# Side-chain substitutions in a minibinder for a glyoxalase-family protein

The target is a Rhodobacterales protein of the glyoxalase/bleomycin resistance/extradiol dioxygenase family. Its site includes strand residues I52 to I55, H59 and F61, neighbouring loop residues E50, K51 and N56, and a loop running from G80 to V88.

Target sequence: MSDQNAPNPTPELSPDSAPALRPEGVLEAALYAPDLDAAEAFYGGVLNLEKITRINDRHVFYRVSDTVLLIFNPNRTVEGSSNPDLPVPPHGSEGQGHVCFRATAAQLSAWVERLTAAGHPVEADFHWPNGARSIYVRDPAGNSVEFAEPRLWFPDA

The 75-residue binder meets this site with its second and fourth helices.

Starting binder: GAIERLRDALEAGDLKGSSDAVEEIVDEGNTGDLPTTEELRQRHRDDAILSMVVAQLINFLMEQKEEQEAAARSQ

All structures here are modeled, so every effect on binding is a prediction rather than a measurement. Substitutions always refer to the binder, and each variant is built on and compared with the best design so far.

## E23D+V26T

In helix 2, E23 forms a salt bridge with target K51 and lies against R54, while V26 touches target I55 and N56. Predicted affinity decreases sharply, and the variant cannot be placed reliably. Aspartate may be too short to reach the lysine, or threonine too polar beside the isoleucine.

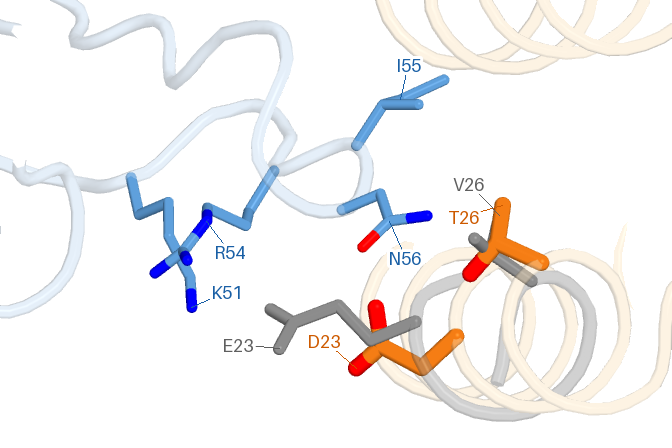
E23D+V26T near target K51, R54, I55 and N56, with old side chains gray, new ones orange and target residues blue. Each close-up shows one of several predicted models, with close polar atoms joined by dashes; a bond that most other predictions lack is treated as absent in the text.

## E23K+Q56M

E23 pairs with target K51, and Q56 in helix 4 rests on target H59 and F61. These substitutions are expected to hurt badly, leaving the binding geometry uncertain. Lysine plausibly repels the target's K51 and R54, although methionine may share the blame.

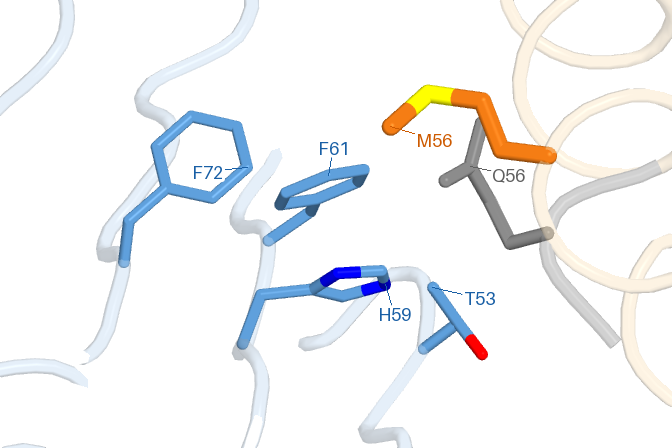
Q56M near target T53, H59 and F61.

## S19F+I49N

S19 in helix 2 skims target K51 to R54, and I49 in helix 4 contacts target I52 and R63. The variant is far inferior by the score and has no dependable placement. Phenylalanine may crowd the strand, while asparagine gives up a hydrophobic contact.

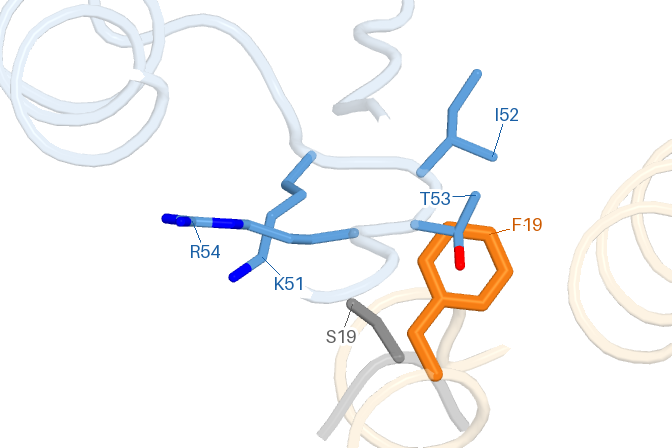
S19F, overlaid on the earlier design's pose, beside target K51 to R54.

## V22I+M62L

V22 in helix 2 grazes target T53 to I55, and M62 in helix 4 leans on target N83. Although both substitutions are conservative, they are expected to reduce affinity greatly. No trustworthy arrangement emerges, so contacts cannot explain the loss.

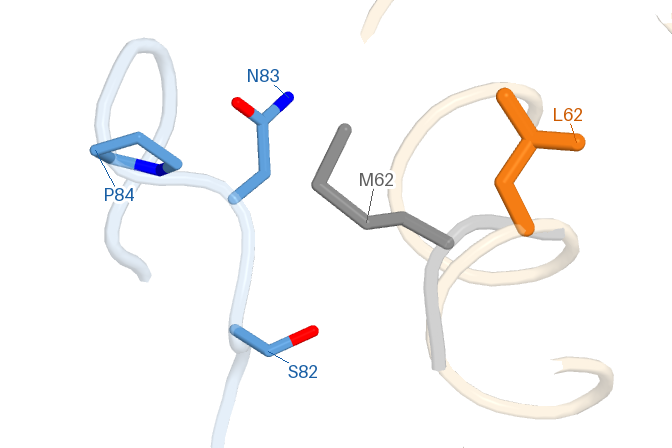
M62L, overlaid on the earlier design's pose, beside target S82, N83 and P84.

## N59Q+F60I

Binder N59 hydrogen-bonds to target S81, N83 and the L86 backbone, while F60 covers target I55 and N56. Predicted affinity decreases steeply, and the docking becomes uncertain. The longer amide may overshoot its partners, and isoleucine offers less surface than the ring.

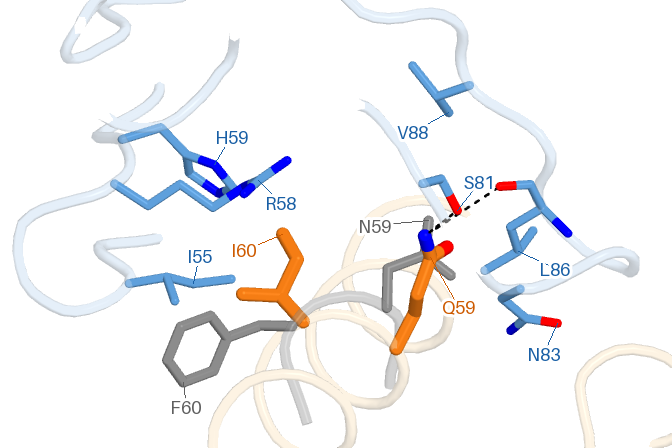
N59Q+F60I near target I55, S81, N83 and L86.

## L15E+R41Y

L15 in helix 2 sits against target E50 and I52, whereas R41 in helix 3 has no lasting target contact. The pair is expected to help and is carried forward.

E15 forms a salt bridge with target R63, and Y41 makes no persistent contact. Binder Q56 gains contact with target I55 and a hydrogen bond to H59, while binder N59 loses target L86 and binder F60 loses target N56. The new polar bonds may outweigh these losses, but neither substitution can be credited alone.

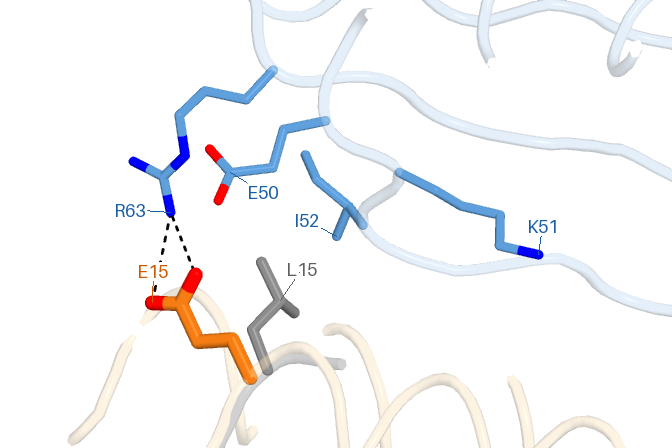
L15E near target E50, I52 and R63.

## V53S+N59S

In helix 4, V53 rests on target I52 and T53, and N59 now hydrogen-bonds to target N83. The two serines are expected to hurt severely, and no reliable complex results. They probably supply too little nonpolar surface for the strand and too little reach for the loop.

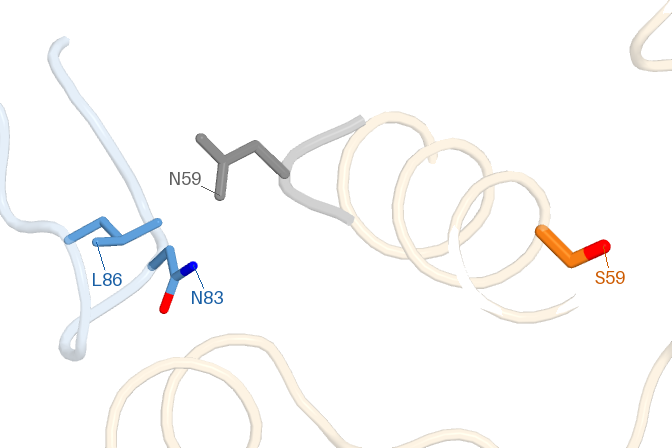
N59S, overlaid on the earlier design's pose, near target N83 and L86.

## I49D+F60V

Binder I49 and F60 contact target I52 and I55, respectively. This variant scores as far inferior, with its position unresolved. Placing a charge beside one isoleucine and shrinking the cover over the other could both be costly.

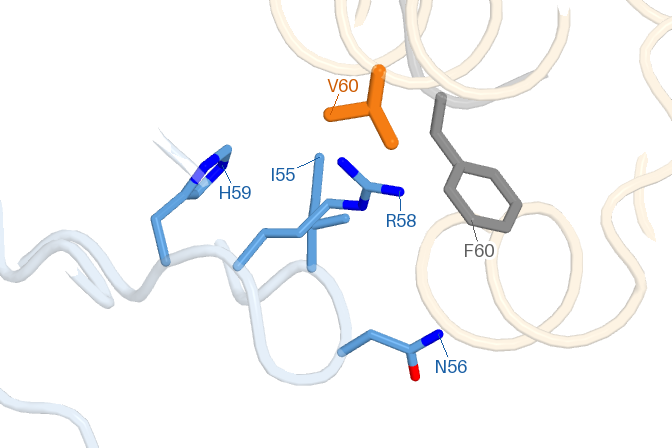
F60V near target I55 and N56.

## Q56L+E66M

Binder Q56 touches target I55, H59 and F61 and hydrogen-bonds to the histidine, while E66 only brushes target S82. A large decrease in predicted affinity follows, with no convincing binding geometry. Leucine cannot make that hydrogen bond, which may be part of the cause.

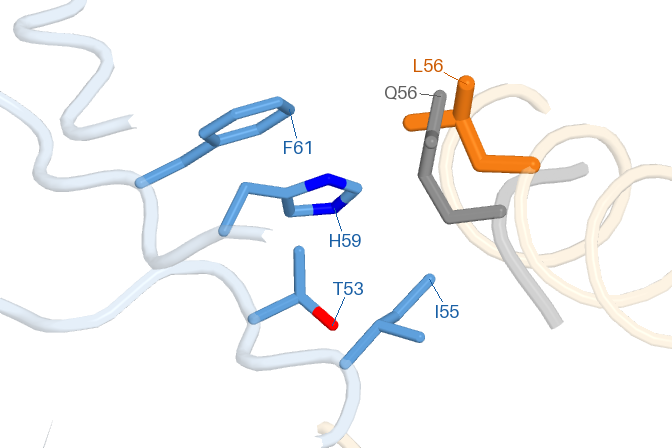
Q56L near target I55, H59 and F61.

## S19F+I58V

S19 skims target K51 to T53, and I58 in helix 4 grazes target N83. The substitutions are expected to reduce affinity substantially. F19 reaches target I52, and V58 remains marginal. Despite gains elsewhere, binder V53 loses target I52 and binder Q56 loses target I55, suggesting that the ring disturbs the fit along the strand.

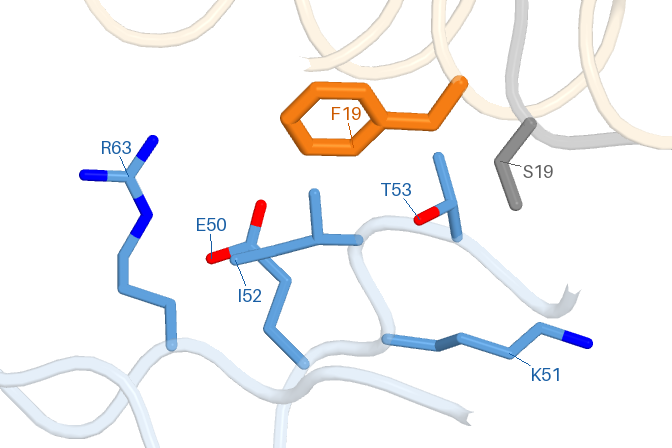
S19F near target K51, I52 and T53.

## H44N+M62Y

H44 in helix 3 makes no sustained target contact, and M62 touches target N83. Predicted affinity increases, and both substitutions are kept.

Y62 spreads across target S82, N83 and P84, while binder I58 and N59 gain contact with target L86. N44 still has no steady partner. A broad ring supporting the loop is the likelier explanation, though it is not tested alone.

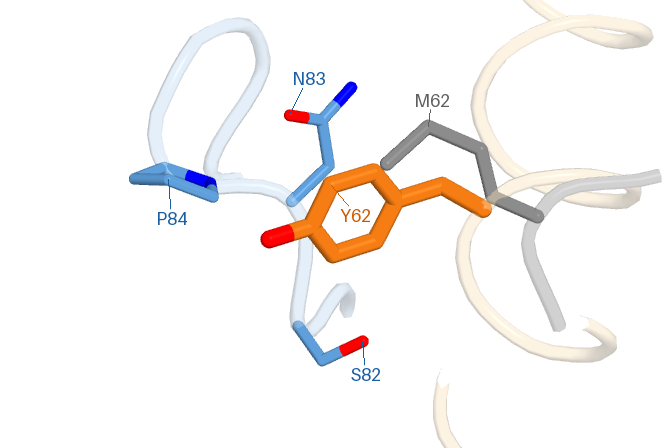
M62Y beside target S82, N83 and P84.

## S19V+I58R

S19 lightly touches the target strand, and I58 now rests on target L86. The result is much inferior by the score. V19 meets target K51, but R58 scarcely reaches the leucine. Binder V53 loses target T53, and binder Q56 loses its packing with target H59. Extra bulk at 19 or charge beside the leucine may be responsible.

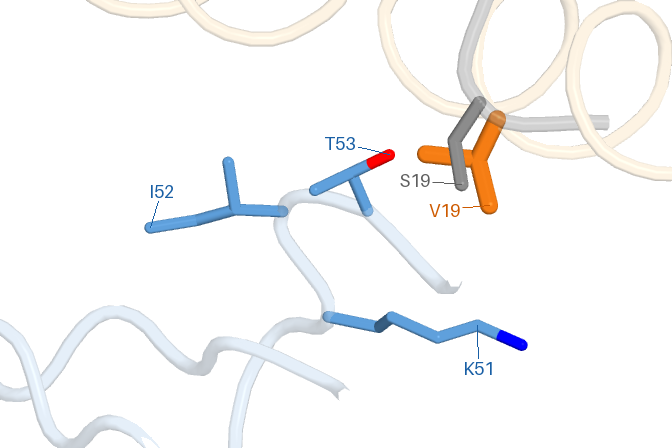
S19V near target K51, I52 and T53.

## A55L+N59V

In helix 4, A55 grazes target L86, while N59 hydrogen-bonds to target S81, N83 and the L86 backbone. This pair is expected to hurt considerably. L55 gains contact with the target leucine, but binder I58 loses it, and V59 makes none of the asparagine's bonds. Nonpolar packing apparently cannot replace that network.

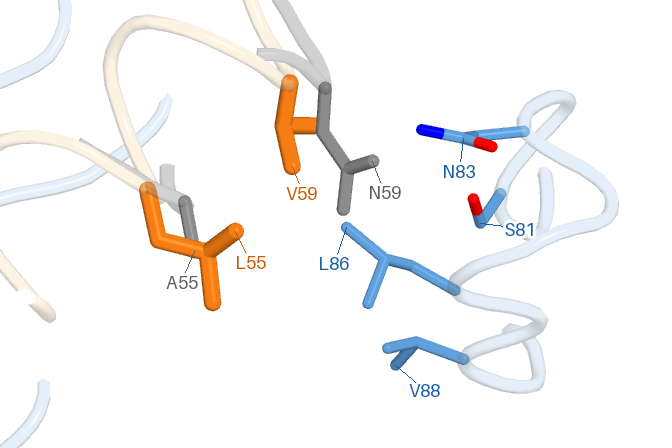
A55L+N59V near target S81, N83 and L86.

## V53Q+Y62S

Binder V53 contacts target I52 and T53, and Y62 covers target S82 to P84. Predicted affinity decreases. Q53 touches target I52 and hydrogen-bonds to its backbone, but S62 has no steady partner, and binder I58 and N59 lose their packing against target L86. This supports the idea that the tyrosine steadies the loop interface.

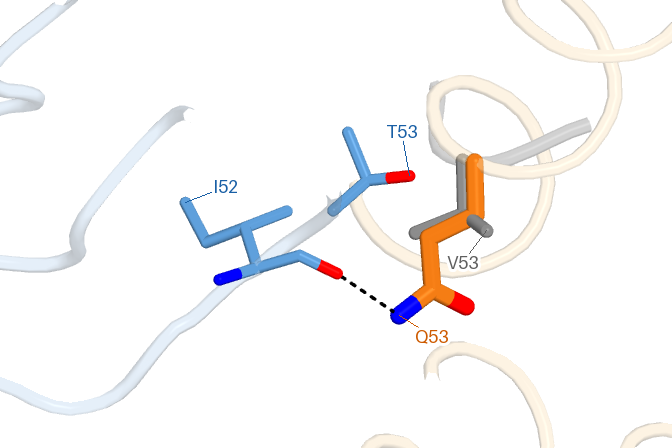
V53Q beside target I52 and T53.

## E15L+E63D

E15 now lies near the like-charged target E50, and E63 in helix 4, originally paired with target R58, only brushes target S82. The substitutions are expected to enhance affinity and are both retained.

The restored L15 contacts target E50 and I52. D63 hydrogen-bonds to target S81 and S82, including the latter's backbone, and binder N59 gains packing against target S81. The shorter carboxylate seems well placed for these serines, and relief of repulsion may contribute. Since both residues at 15 appear in improved variants, the preference there remains unsettled.

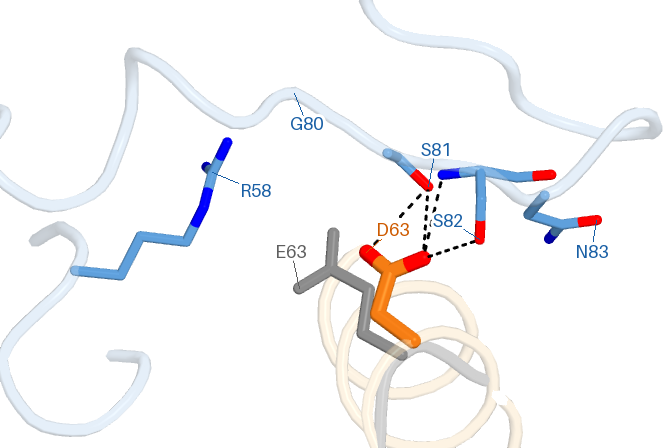
E63D near target R58, S81 and S82.

## V26A+L57I

V26 touches target N56, and L57 in helix 4 grazes target I55. The variant is inferior by the score. Both new residues contact target I55, while binder N59 loses its packing against target S81. A small shift away from the loop is possible, but the contacts give no clear explanation.

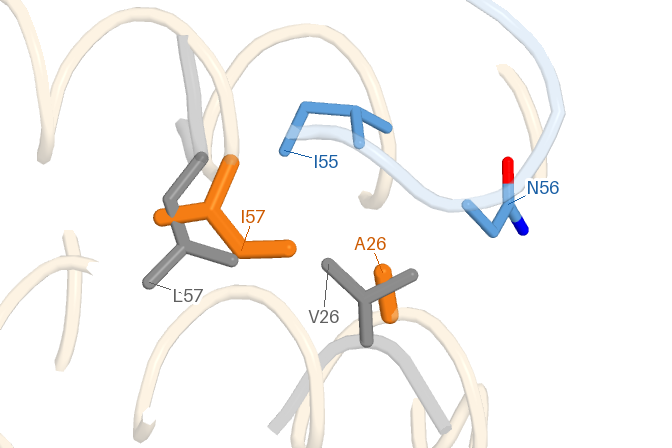
V26A+L57I near target I55 and N56.

## Q56Y+Y62H

Binder Q56 contacts target T53, I55, H59 and F61, with a hydrogen bond to the histidine, and Y62 spans target S82 to P84. The pair is expected to reduce affinity. Y56 keeps only its packing with target H59 and F61, and H62 touches only target N83. Contacts gained elsewhere apparently fail to offset these narrower footprints.

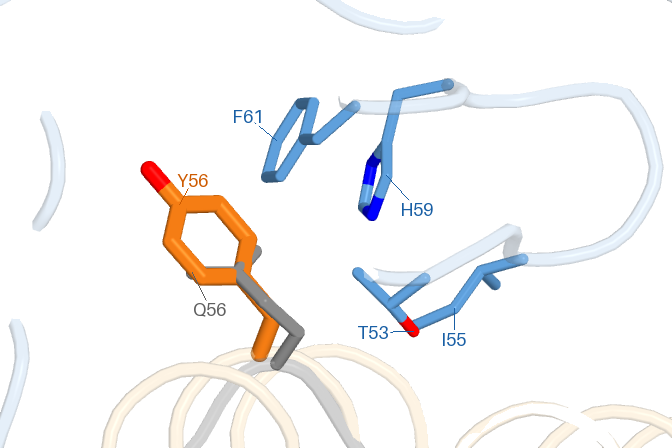
Q56Y near target T53, I55, H59 and F61.

## E23Y+D63A

E23 bridges to target K51 and touches R54, though it lies near the acidic target E40. D63 bonds to target S81 and S82. Predicted affinity decreases markedly. Y23 keeps only the contact with target R54, and A63 merely brushes target S82. Losing polar bonds at both ends of the site is the likely cause.

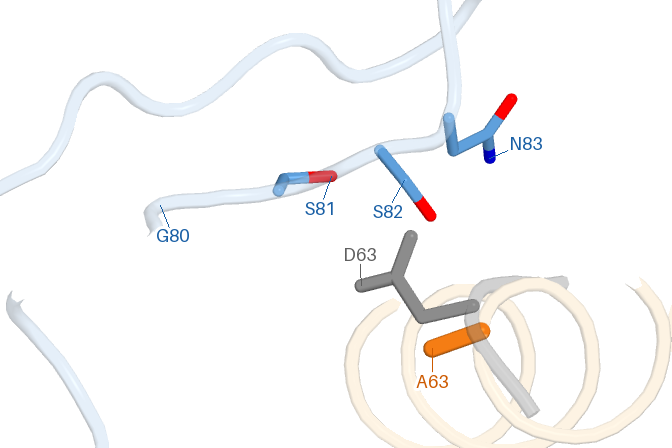
D63A near target S81 and S82.

## What the predictions favor

The best design overall carries R41Y+H44N+M62Y+E63D. It is far superior to the start by the score, and its interface is modeled with confidence.

Final binder: GAIERLRDALEAGDLKGSSDAVEEIVDEGNTGDLPTTEELYQRNRDDAILSMVVAQLINFLYDQKEEQEAAARSQ

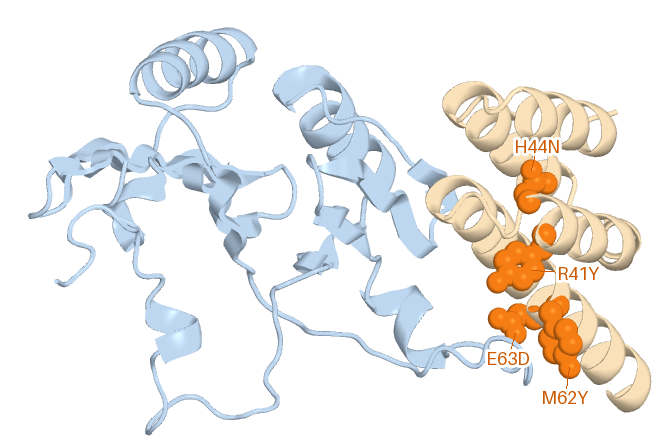
The final complex, with the target pale blue, the binder pale orange and side chains that differ from the start as orange spheres.

Because substitutions come in pairs, individual preferences are inferences. Along the target's strand, the predictions favor nonpolar binder residues: I49 and V53 against target I52, and F60 against target I55. Binder E23 supplies a long acidic side chain for target K51, and binder Q56 combines broad packing with a hydrogen bond to target H59.

At the target's S81 to L86 loop, they favor short polar side chains, binder N59 and D63, for hydrogen bonding. Alongside these, an aromatic Y62 covers target S82 to P84, and a hydrophobic I58 meets target L86.

The predictions argue against enlarging binder S19, shortening or removing the acid at 23, making 49 or 53 polar, shrinking 60 or 62, and replacing the amides at 56 and 59.